The target was an MRM3-like substrate binding domain-containing protein from Streptomyces, possibly represented here by a single domain. Its site combined an alanine-rich helix and the loop following it with nearby strands, a proline-containing loop and a helical stretch bearing arginines.

Target sequence: MTPIDAIKDPRIATARSLATRAGRDAAGLCLVEGPSLIRQARAAGARLAYVLTSVDATGDDPSLHAELCDAHMPVHTVRAGLLRKITGGAKPVDWLAVAHLPAPCSTVAPAGSPTRRPR

Starting sequence of the 90-residue minibinder: MSEKYKNKIIAKMFKESFGGPLGNAVMSLYFNMIMVLKKKKNPKLSDFENAYKKLYKSLKSKKAKKAVKKHFKEIMKFIKEVIKEEKEDQ

The two are predicted to dock like this:
Amino acid sequence: MTPIDAIKDPRIATARSLATRAGRDAAGLCLVEGPSLIRQARAAGARLAYVLTSVDATGDDPSLHAELCDAHMPVHTVRAGLLRKITGGAKPVDWLAVAHLPAPCSTVAPAGSPTRRPR
Amino acid sequence: MSEKYKNKIIAKMFKESFGGPLGNAVMSLYFNMIMVLKKKKNPKLSDFENAYKKLYKSLKSKKAKKAVKKHFKEIMKFIKEVIKEEKEDQ
């Protein structure tokens, strides 16, 4: 399997756009960084869209990899260094998940807008 | 606490964890507090405070500590409002 190696790849470009609130709101997505936080997110009930792992770190957490595969979660390997460009963090980034923002209650009968203090 | 009110708090926590600035610490705060609601039938305010304190002590960045403290203060106000709302609906 060939790792993603271009910053313009749609999966990388989408993840980069999530660095800002506007990008997250526009896409309905957010980022979850690191295998521990990805586990916490899944346990808390967050919905993941796909997961990116550095090619040199994919085997470092085989139980998380197996869990994601069992859930039929897309897991894509990425060339070393590209994930750090997405997060801009000081620490190495080996795992990065793209998660869905909570949907507005579009699957239930519409209620009145819960607008209290918009800003 | 009934599931109705727990779900109201959980929805708020998800919204705040994903809608804010990118930050592992803030997301971890909310995910840990969601787990308090999922694991305890009648969570106490001290349960949320303990989750917050454990995370706060583990953080190295002053910026992360400040963000987590701000989010914790705000979500605790919301939790207290929901607790009051449940009591009044009884």

Each mutant was made from, and compared with, the best design so far, called the baseline. All structures and effects were computed by prediction rather than measured.

## Mutant 1: N24G

Asn24, in the binder's second helix, hydrogen-bonded to target Glu33 and lay against it and Leu37. N24G was predicted to weaken binding. Glycine only grazed Leu37, and binder Met27 lost contact with target Val32. Removing the side chain probably cost both packing and a polar interaction.

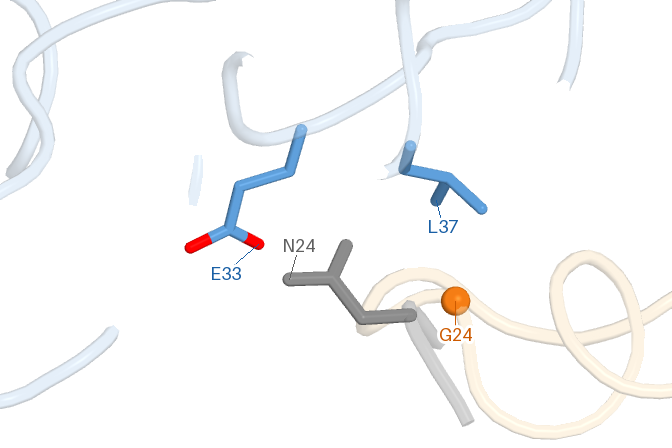
N24G beside target Glu33 and Leu37, with the old side chain in gray, the new residue in orange and target residues in blue. The close-ups each come from a single predicted structure, whose polar contacts are dashed; some don't hold up in repeat predictions, and the text doesn't count them.

## Mutant 2: F14S and K38Q

Phe14, in the binder's first helix, covered target Ala44, Gly45 and Ala46, while Lys38, in its second, met Ala44. The mutant carrying F14S and K38Q was expected to be a much weaker binder. It could not be placed reliably on the target. Loss of the aromatic cover was a plausible cause, but neither mutation was tested alone.

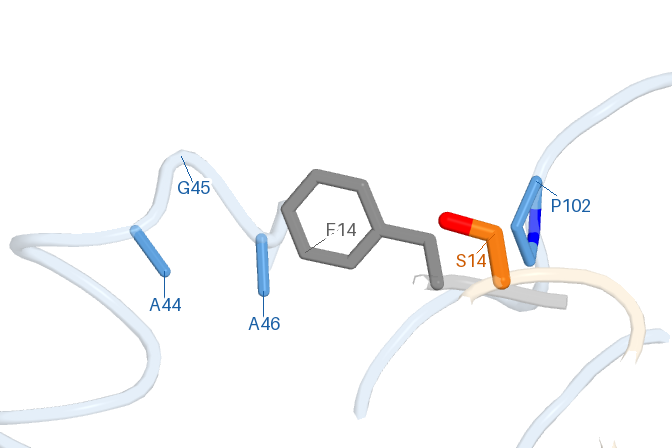
F14S laid onto the earlier design's pose, with target Ala44, Gly45, Ala46 and Pro102.

## Mutant 3: M35L and D89E

Binder Met35 rested on target Ala43 and Ala44, whereas Asp89, in the binder's fourth helix, made no consistent contact. Together, M35L and D89E were predicted to improve binding, and this mutant became the baseline. Leu35 retained only Ala43, and binder Met27 lost target Val32, so the contacts did not explain the gain. Compact leucine may have suited the alanine surface, although its contribution was not isolated.

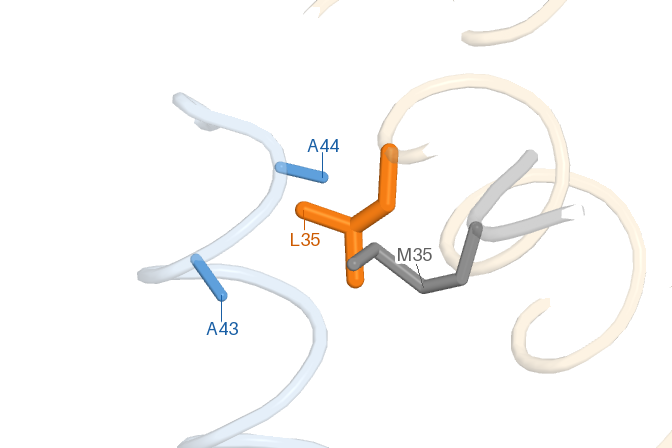
M35L beside target Ala43 and Ala44.

## Mutant 4: K15R and K38L

K15R and K38L replaced binder Lys15, which brushed target Pro102, and Lys38, which leaned on target Ala44. The pair was expected to hurt. Arg15 formed a backbone hydrogen bond with target Arg24 and touched Asp25, and Leu38 still met Ala44. However, the binder shifted, moving its Phe14 from target Ala44, Gly45 and Ala46 to Cys30 and Leu101, which may have outweighed the new contacts.

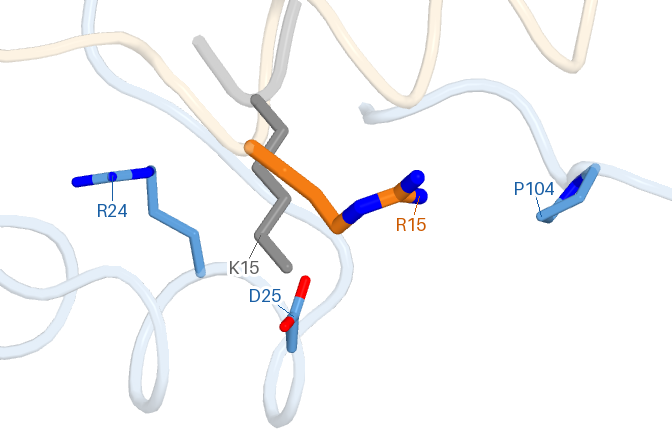
K15R with target Arg24, Asp25 and Pro104, the old binder laid onto the new pose.

## Mutant 5: G20Q

Gly20, in a binder loop, lay just within reach of target Arg24. G20Q was predicted to impair binding. Glutamine made the same marginal contact, leaving no evident cause at the interface. The loop may have needed a backbone conformation more accessible to glycine.

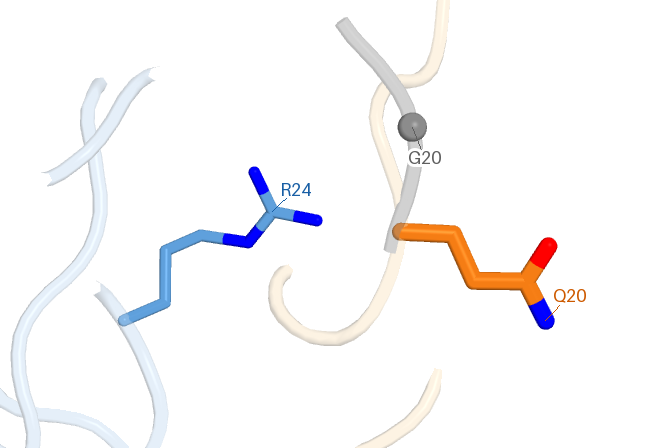
G20Q beside target Arg24.

## Mutant 6: K38M

K38M changed only the binder lysine that rested against target Ala44. A much weaker binder was expected. Methionine scarcely reached Ala44, and the pose shifted, again pulling binder Phe14 off target Ala44, Gly45 and Ala46. Since methionine is similar in length but uncharged, lysine's amino group probably helped to position the helix.

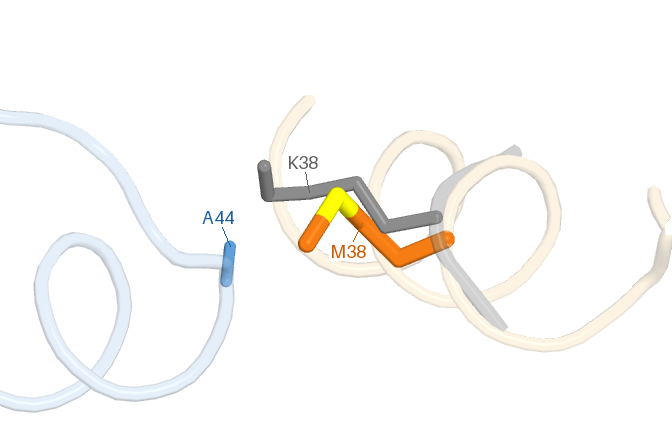
K38M with target Ala44, the old binder laid onto the new pose.

## Mutant 7: L22F and I34A

Leu22, in the binder loop, grazed target Thr87, and binder Ile34 sat against target Ala44. Combining L22F with I34A was predicted to weaken binding greatly. Phe22 found no stable partner, Ala34 hardly reached Ala44, and the shifted binder's Phe14 left target Ala44 and Gly45. Shortening Ile34 may have removed a support, though either mutation could have been responsible.

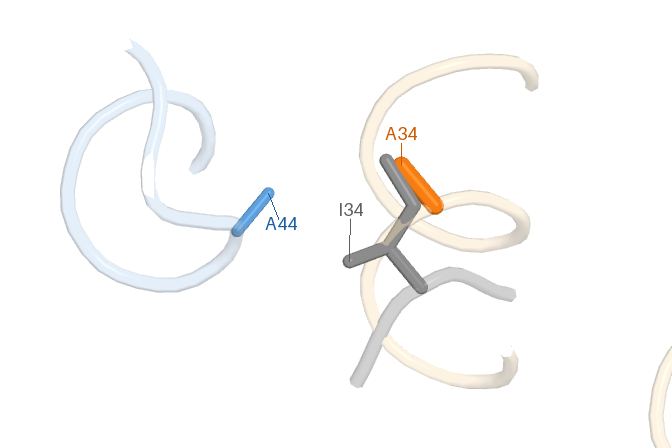
I34A beside target Ala44.

## Mutant 8: F31I

Binder Phe31 spanned Leu37, Gln40, Ala41 and Ala44 along the target helix. F31I was expected to hurt severely. Isoleucine reached only Gln40 and Ala41, and the binder moved, separating its Phe18 from target Cys30. A shorter, β-branched side chain apparently could not cover the surface that the ring had occupied.

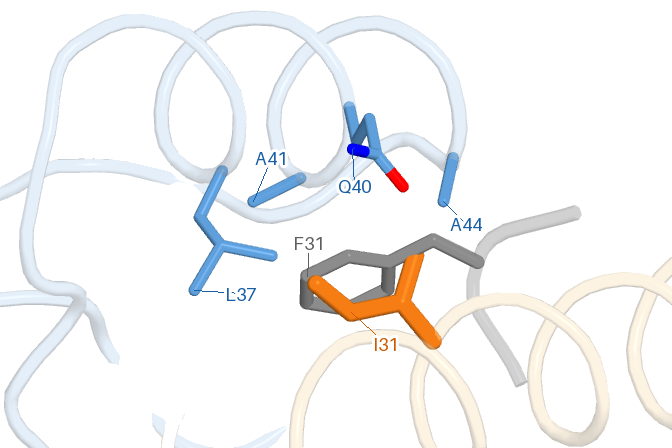
F31I with target Leu37, Gln40, Ala41 and Ala44.

## Mutant 9: N24L

In the current baseline, binder Asn24 lay against target Leu37. N24L was predicted to impair binding sharply, and no reliable pose emerged. With glycine also unfavorable, the position seemed to prefer a small polar side chain, perhaps because the charged target Glu33 lay nearby.

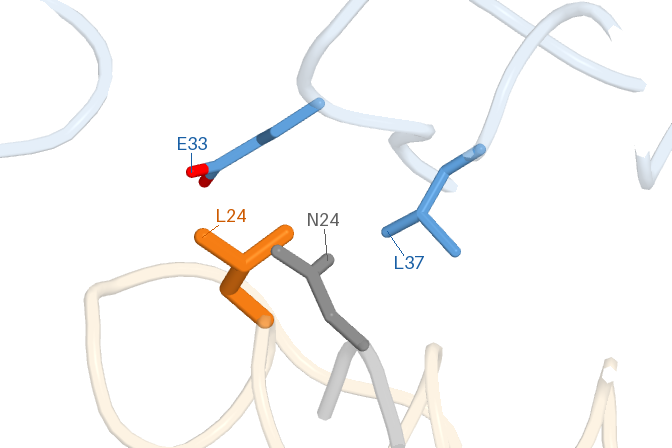
N24L with target Glu33 and Leu37.

## Mutant 10: F18S and F31I

Binder Phe18 contacted target Cys30, Leu101 and Pro102, while binder Phe31 lay across target Leu37, Gln40, Ala41 and Ala44. With F18S and F31I, the mutant was expected to be a far weaker binder. Ser18 merely brushed target Arg24, and Ile31 lost Leu37 and Ala44. The shifted pose gained a salt bridge between binder Glu16 and target Arg21, evidently too little to compensate. Because F31I was already costly alone, the effect of F18S remained unclear.

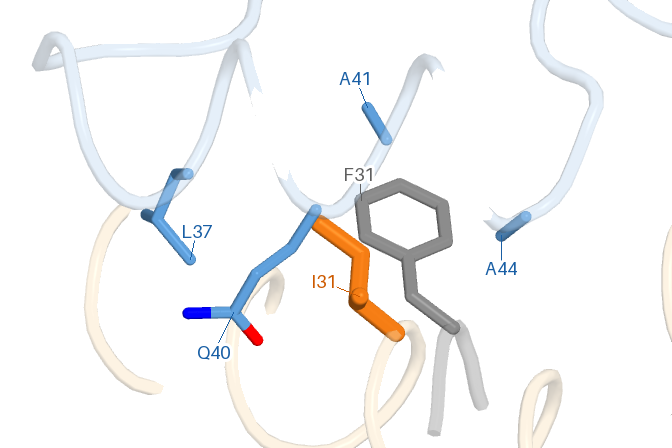
F31I in the double mutant, with target Leu37, Gln40, Ala41 and Ala44.

## Mutant 11: F31L

F31L replaced the same binder ring over target Leu37, Gln40, Ala41 and Ala44. Binding was predicted to weaken greatly. Like isoleucine, leucine kept only Gln40 and Ala41, and the pose shifted. Leucine is not β-branched, so the likelier cause in both cases was loss of the ring's reach and flat face.

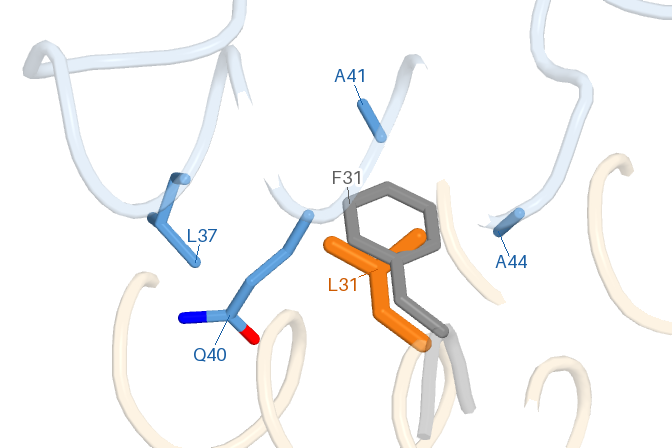
F31L with target Leu37, Gln40, Ala41 and Ala44.

## Mutant 12: L35D

Binder Leu35 rested on target Ala43. The L35D mutation was expected to hurt badly. Aspartate made no lasting contact, and the binder slid, taking its Phe14 off target Ala44 and Gly45. A short, charged side chain was probably a poor partner for the methyl group that both methionine and leucine had covered.

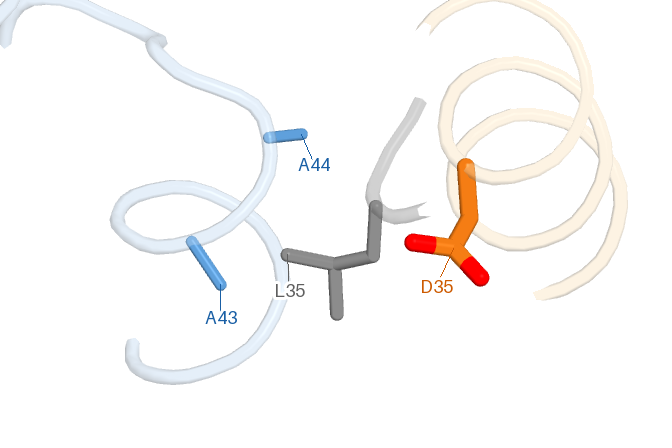
L35D beside target Ala43 and Ala44.

## Mutant 13: G23S

Gly23, just before the binder's second helix, had no consistent contact with the target. G23S was predicted to strengthen binding and was carried into the baseline. Serine made no steady contact either, but binder Leu22 now lay against target Arg24, and binder Lys38 hydrogen-bonded to the backbone of target Ala44. The benefit was presumably indirect, perhaps arising from a less flexible loop.

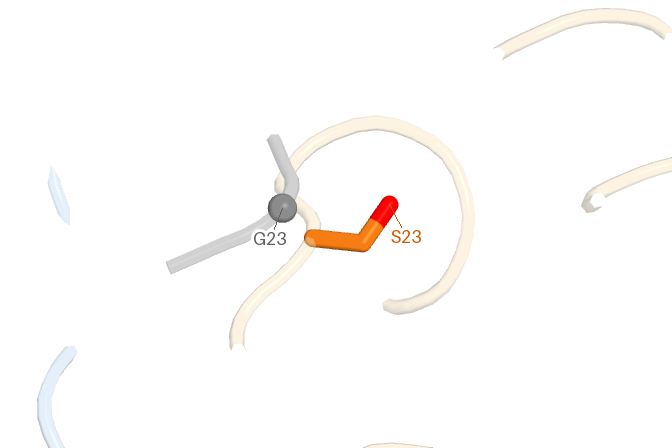
G23S, with no target residue close enough to be drawn.

## Mutant 14: F18L

In this baseline, binder Phe18 touched target Cys30 and Leu101. The F18L mutant was expected to be a stronger binder, and it became the baseline. Leucine kept only Cys30, and binder Gly20 lost a backbone hydrogen bond to target Arg24. These losses did not account for the gain, although a smaller hydrophobic side chain may have fitted more comfortably.

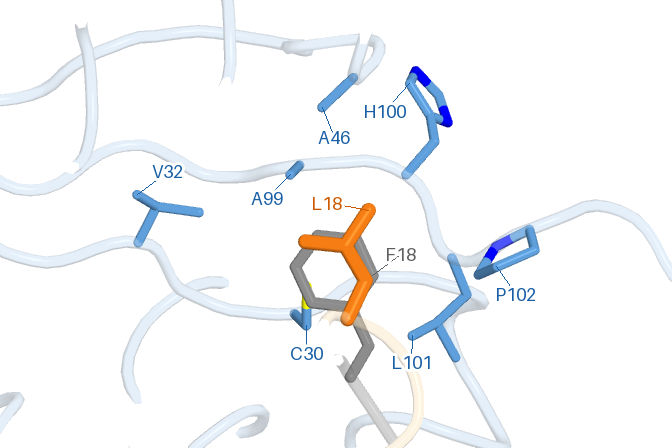
F18L among target residues including Cys30, Val32, Leu101 and Pro102.

## Mutant 15: F14Y

F14Y added a hydroxyl to the binder ring that covered target Ala44, Gly45, Ala46 and Pro102. It was predicted to impair binding severely. Tyrosine lay on target Leu101 and Pro102 in a shifted pose, and binder Leu18, Gly19 and Leu22 lost their respective contacts with target Cys30, Arg21 and Arg24. The original niche probably offered the hydroxyl too little room or no hydrogen-bonding partner.

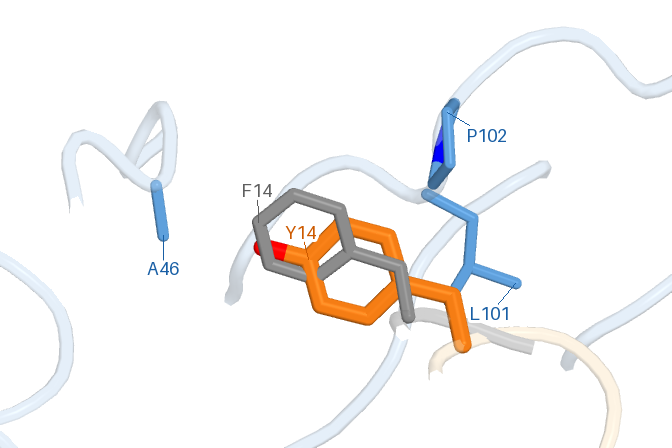
F14Y with target Ala46, Leu101 and Pro102, the old binder laid onto the new pose.

## Mutant 16: K38Y

Binder Lys38 now donated a hydrogen bond to the backbone of target Ala44. K38Y was expected to hurt greatly, and the mutant had no dependable placement on the target. Lysine plausibly suited the exposed carbonyls at the end of the target helix, consistent with the poorer predictions for every mutant that replaced it with an uncharged residue.

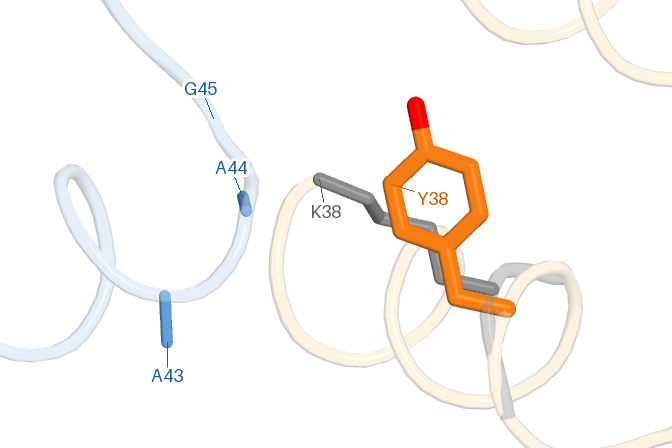
K38Y laid onto the earlier design's pose, with target Ala43, Ala44 and Gly45.

## Mutant 17: L22W and S28I

Binder Leu22 lay against target Arg24 and Leu31, and binder Ser28 hydrogen-bonded to target Gln40. L22W with S28I was predicted to weaken binding substantially. In a different pose, Trp22 met target Ala19, Leu31, Thr87 and Leu96, while Ile28 met target Val32, Leu37, Gln40 and Ala41. Added bulk or the lost hydrogen bond may have disrupted the original arrangement, but the mutations were not tested separately.

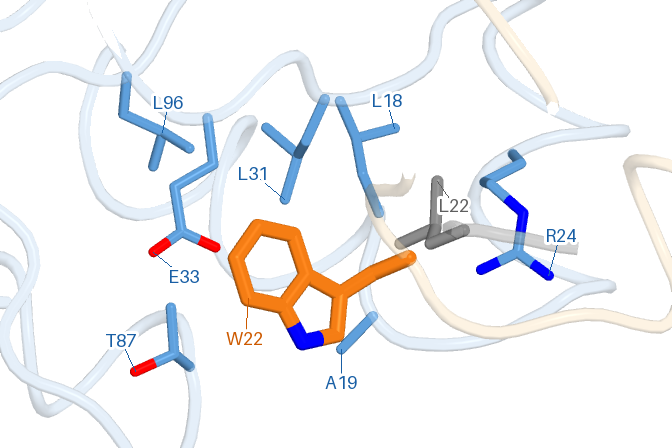
L22W among target residues including Ala19, Arg24, Leu31, Thr87 and Leu96.

## The resulting design

The best design was mutant 14, which carried F18L, G23S, M35L and D89E. It was expected to be a much stronger binder than the starting design, and its interface was predicted with confidence.

Final sequence: MSEKYKNKIIAKMFKESLGGPLSNAVMSLYFNMILVLKKKKNPKLSDFENAYKKLYKSLKSKKAKKAVKKHFKEIMKFIKEVIKEEKEEQ

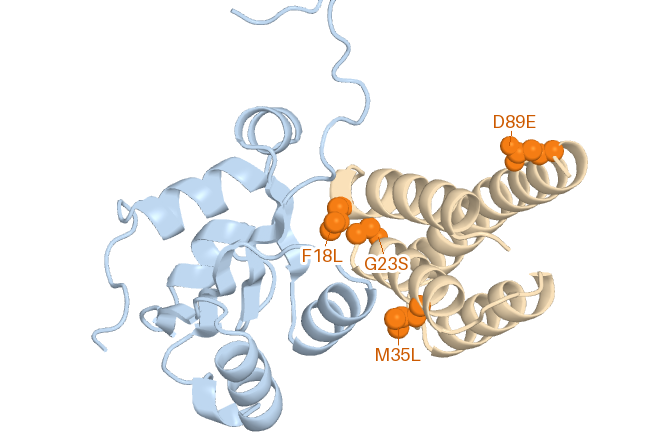
The whole final complex, with the target in pale blue, the binder in pale orange and side chains that differ from the start as orange spheres.

The predictions favored phenylalanine at binder positions 14 and 31, the first covering target Ala44, Gly45, Ala46 and Pro102, the second lying along the target helix from Leu37 to Ala44. Aliphatic binder side chains surrounded them: Leu18 on target Cys30, Leu22 on target Arg24 and Leu31, Met27 on target Leu37, Ile34 on target Ala44 and Leu35 on target Ala43.

Among the binder's polar residues, the predictions favored Lys38 at the backbone of target Ala44 and Asn24 beside target Leu37. Hydrogen bonds from binder Ser28 to target Gln40 and from the binder's Gly19 backbone to target Arg21 were retained, though neither was probed alone. The binder loop fared best with glycine at position 20 and serine at 23.

The predictions disfavored tyrosine at binder position 14, leucine or isoleucine at 31, glycine or leucine at 24, aspartate at 35 and uncharged replacements at 38. More generally, they favored keeping binder Phe14 seated over the end of the target helix, since contacts gained elsewhere never made up for a pose that displaced it.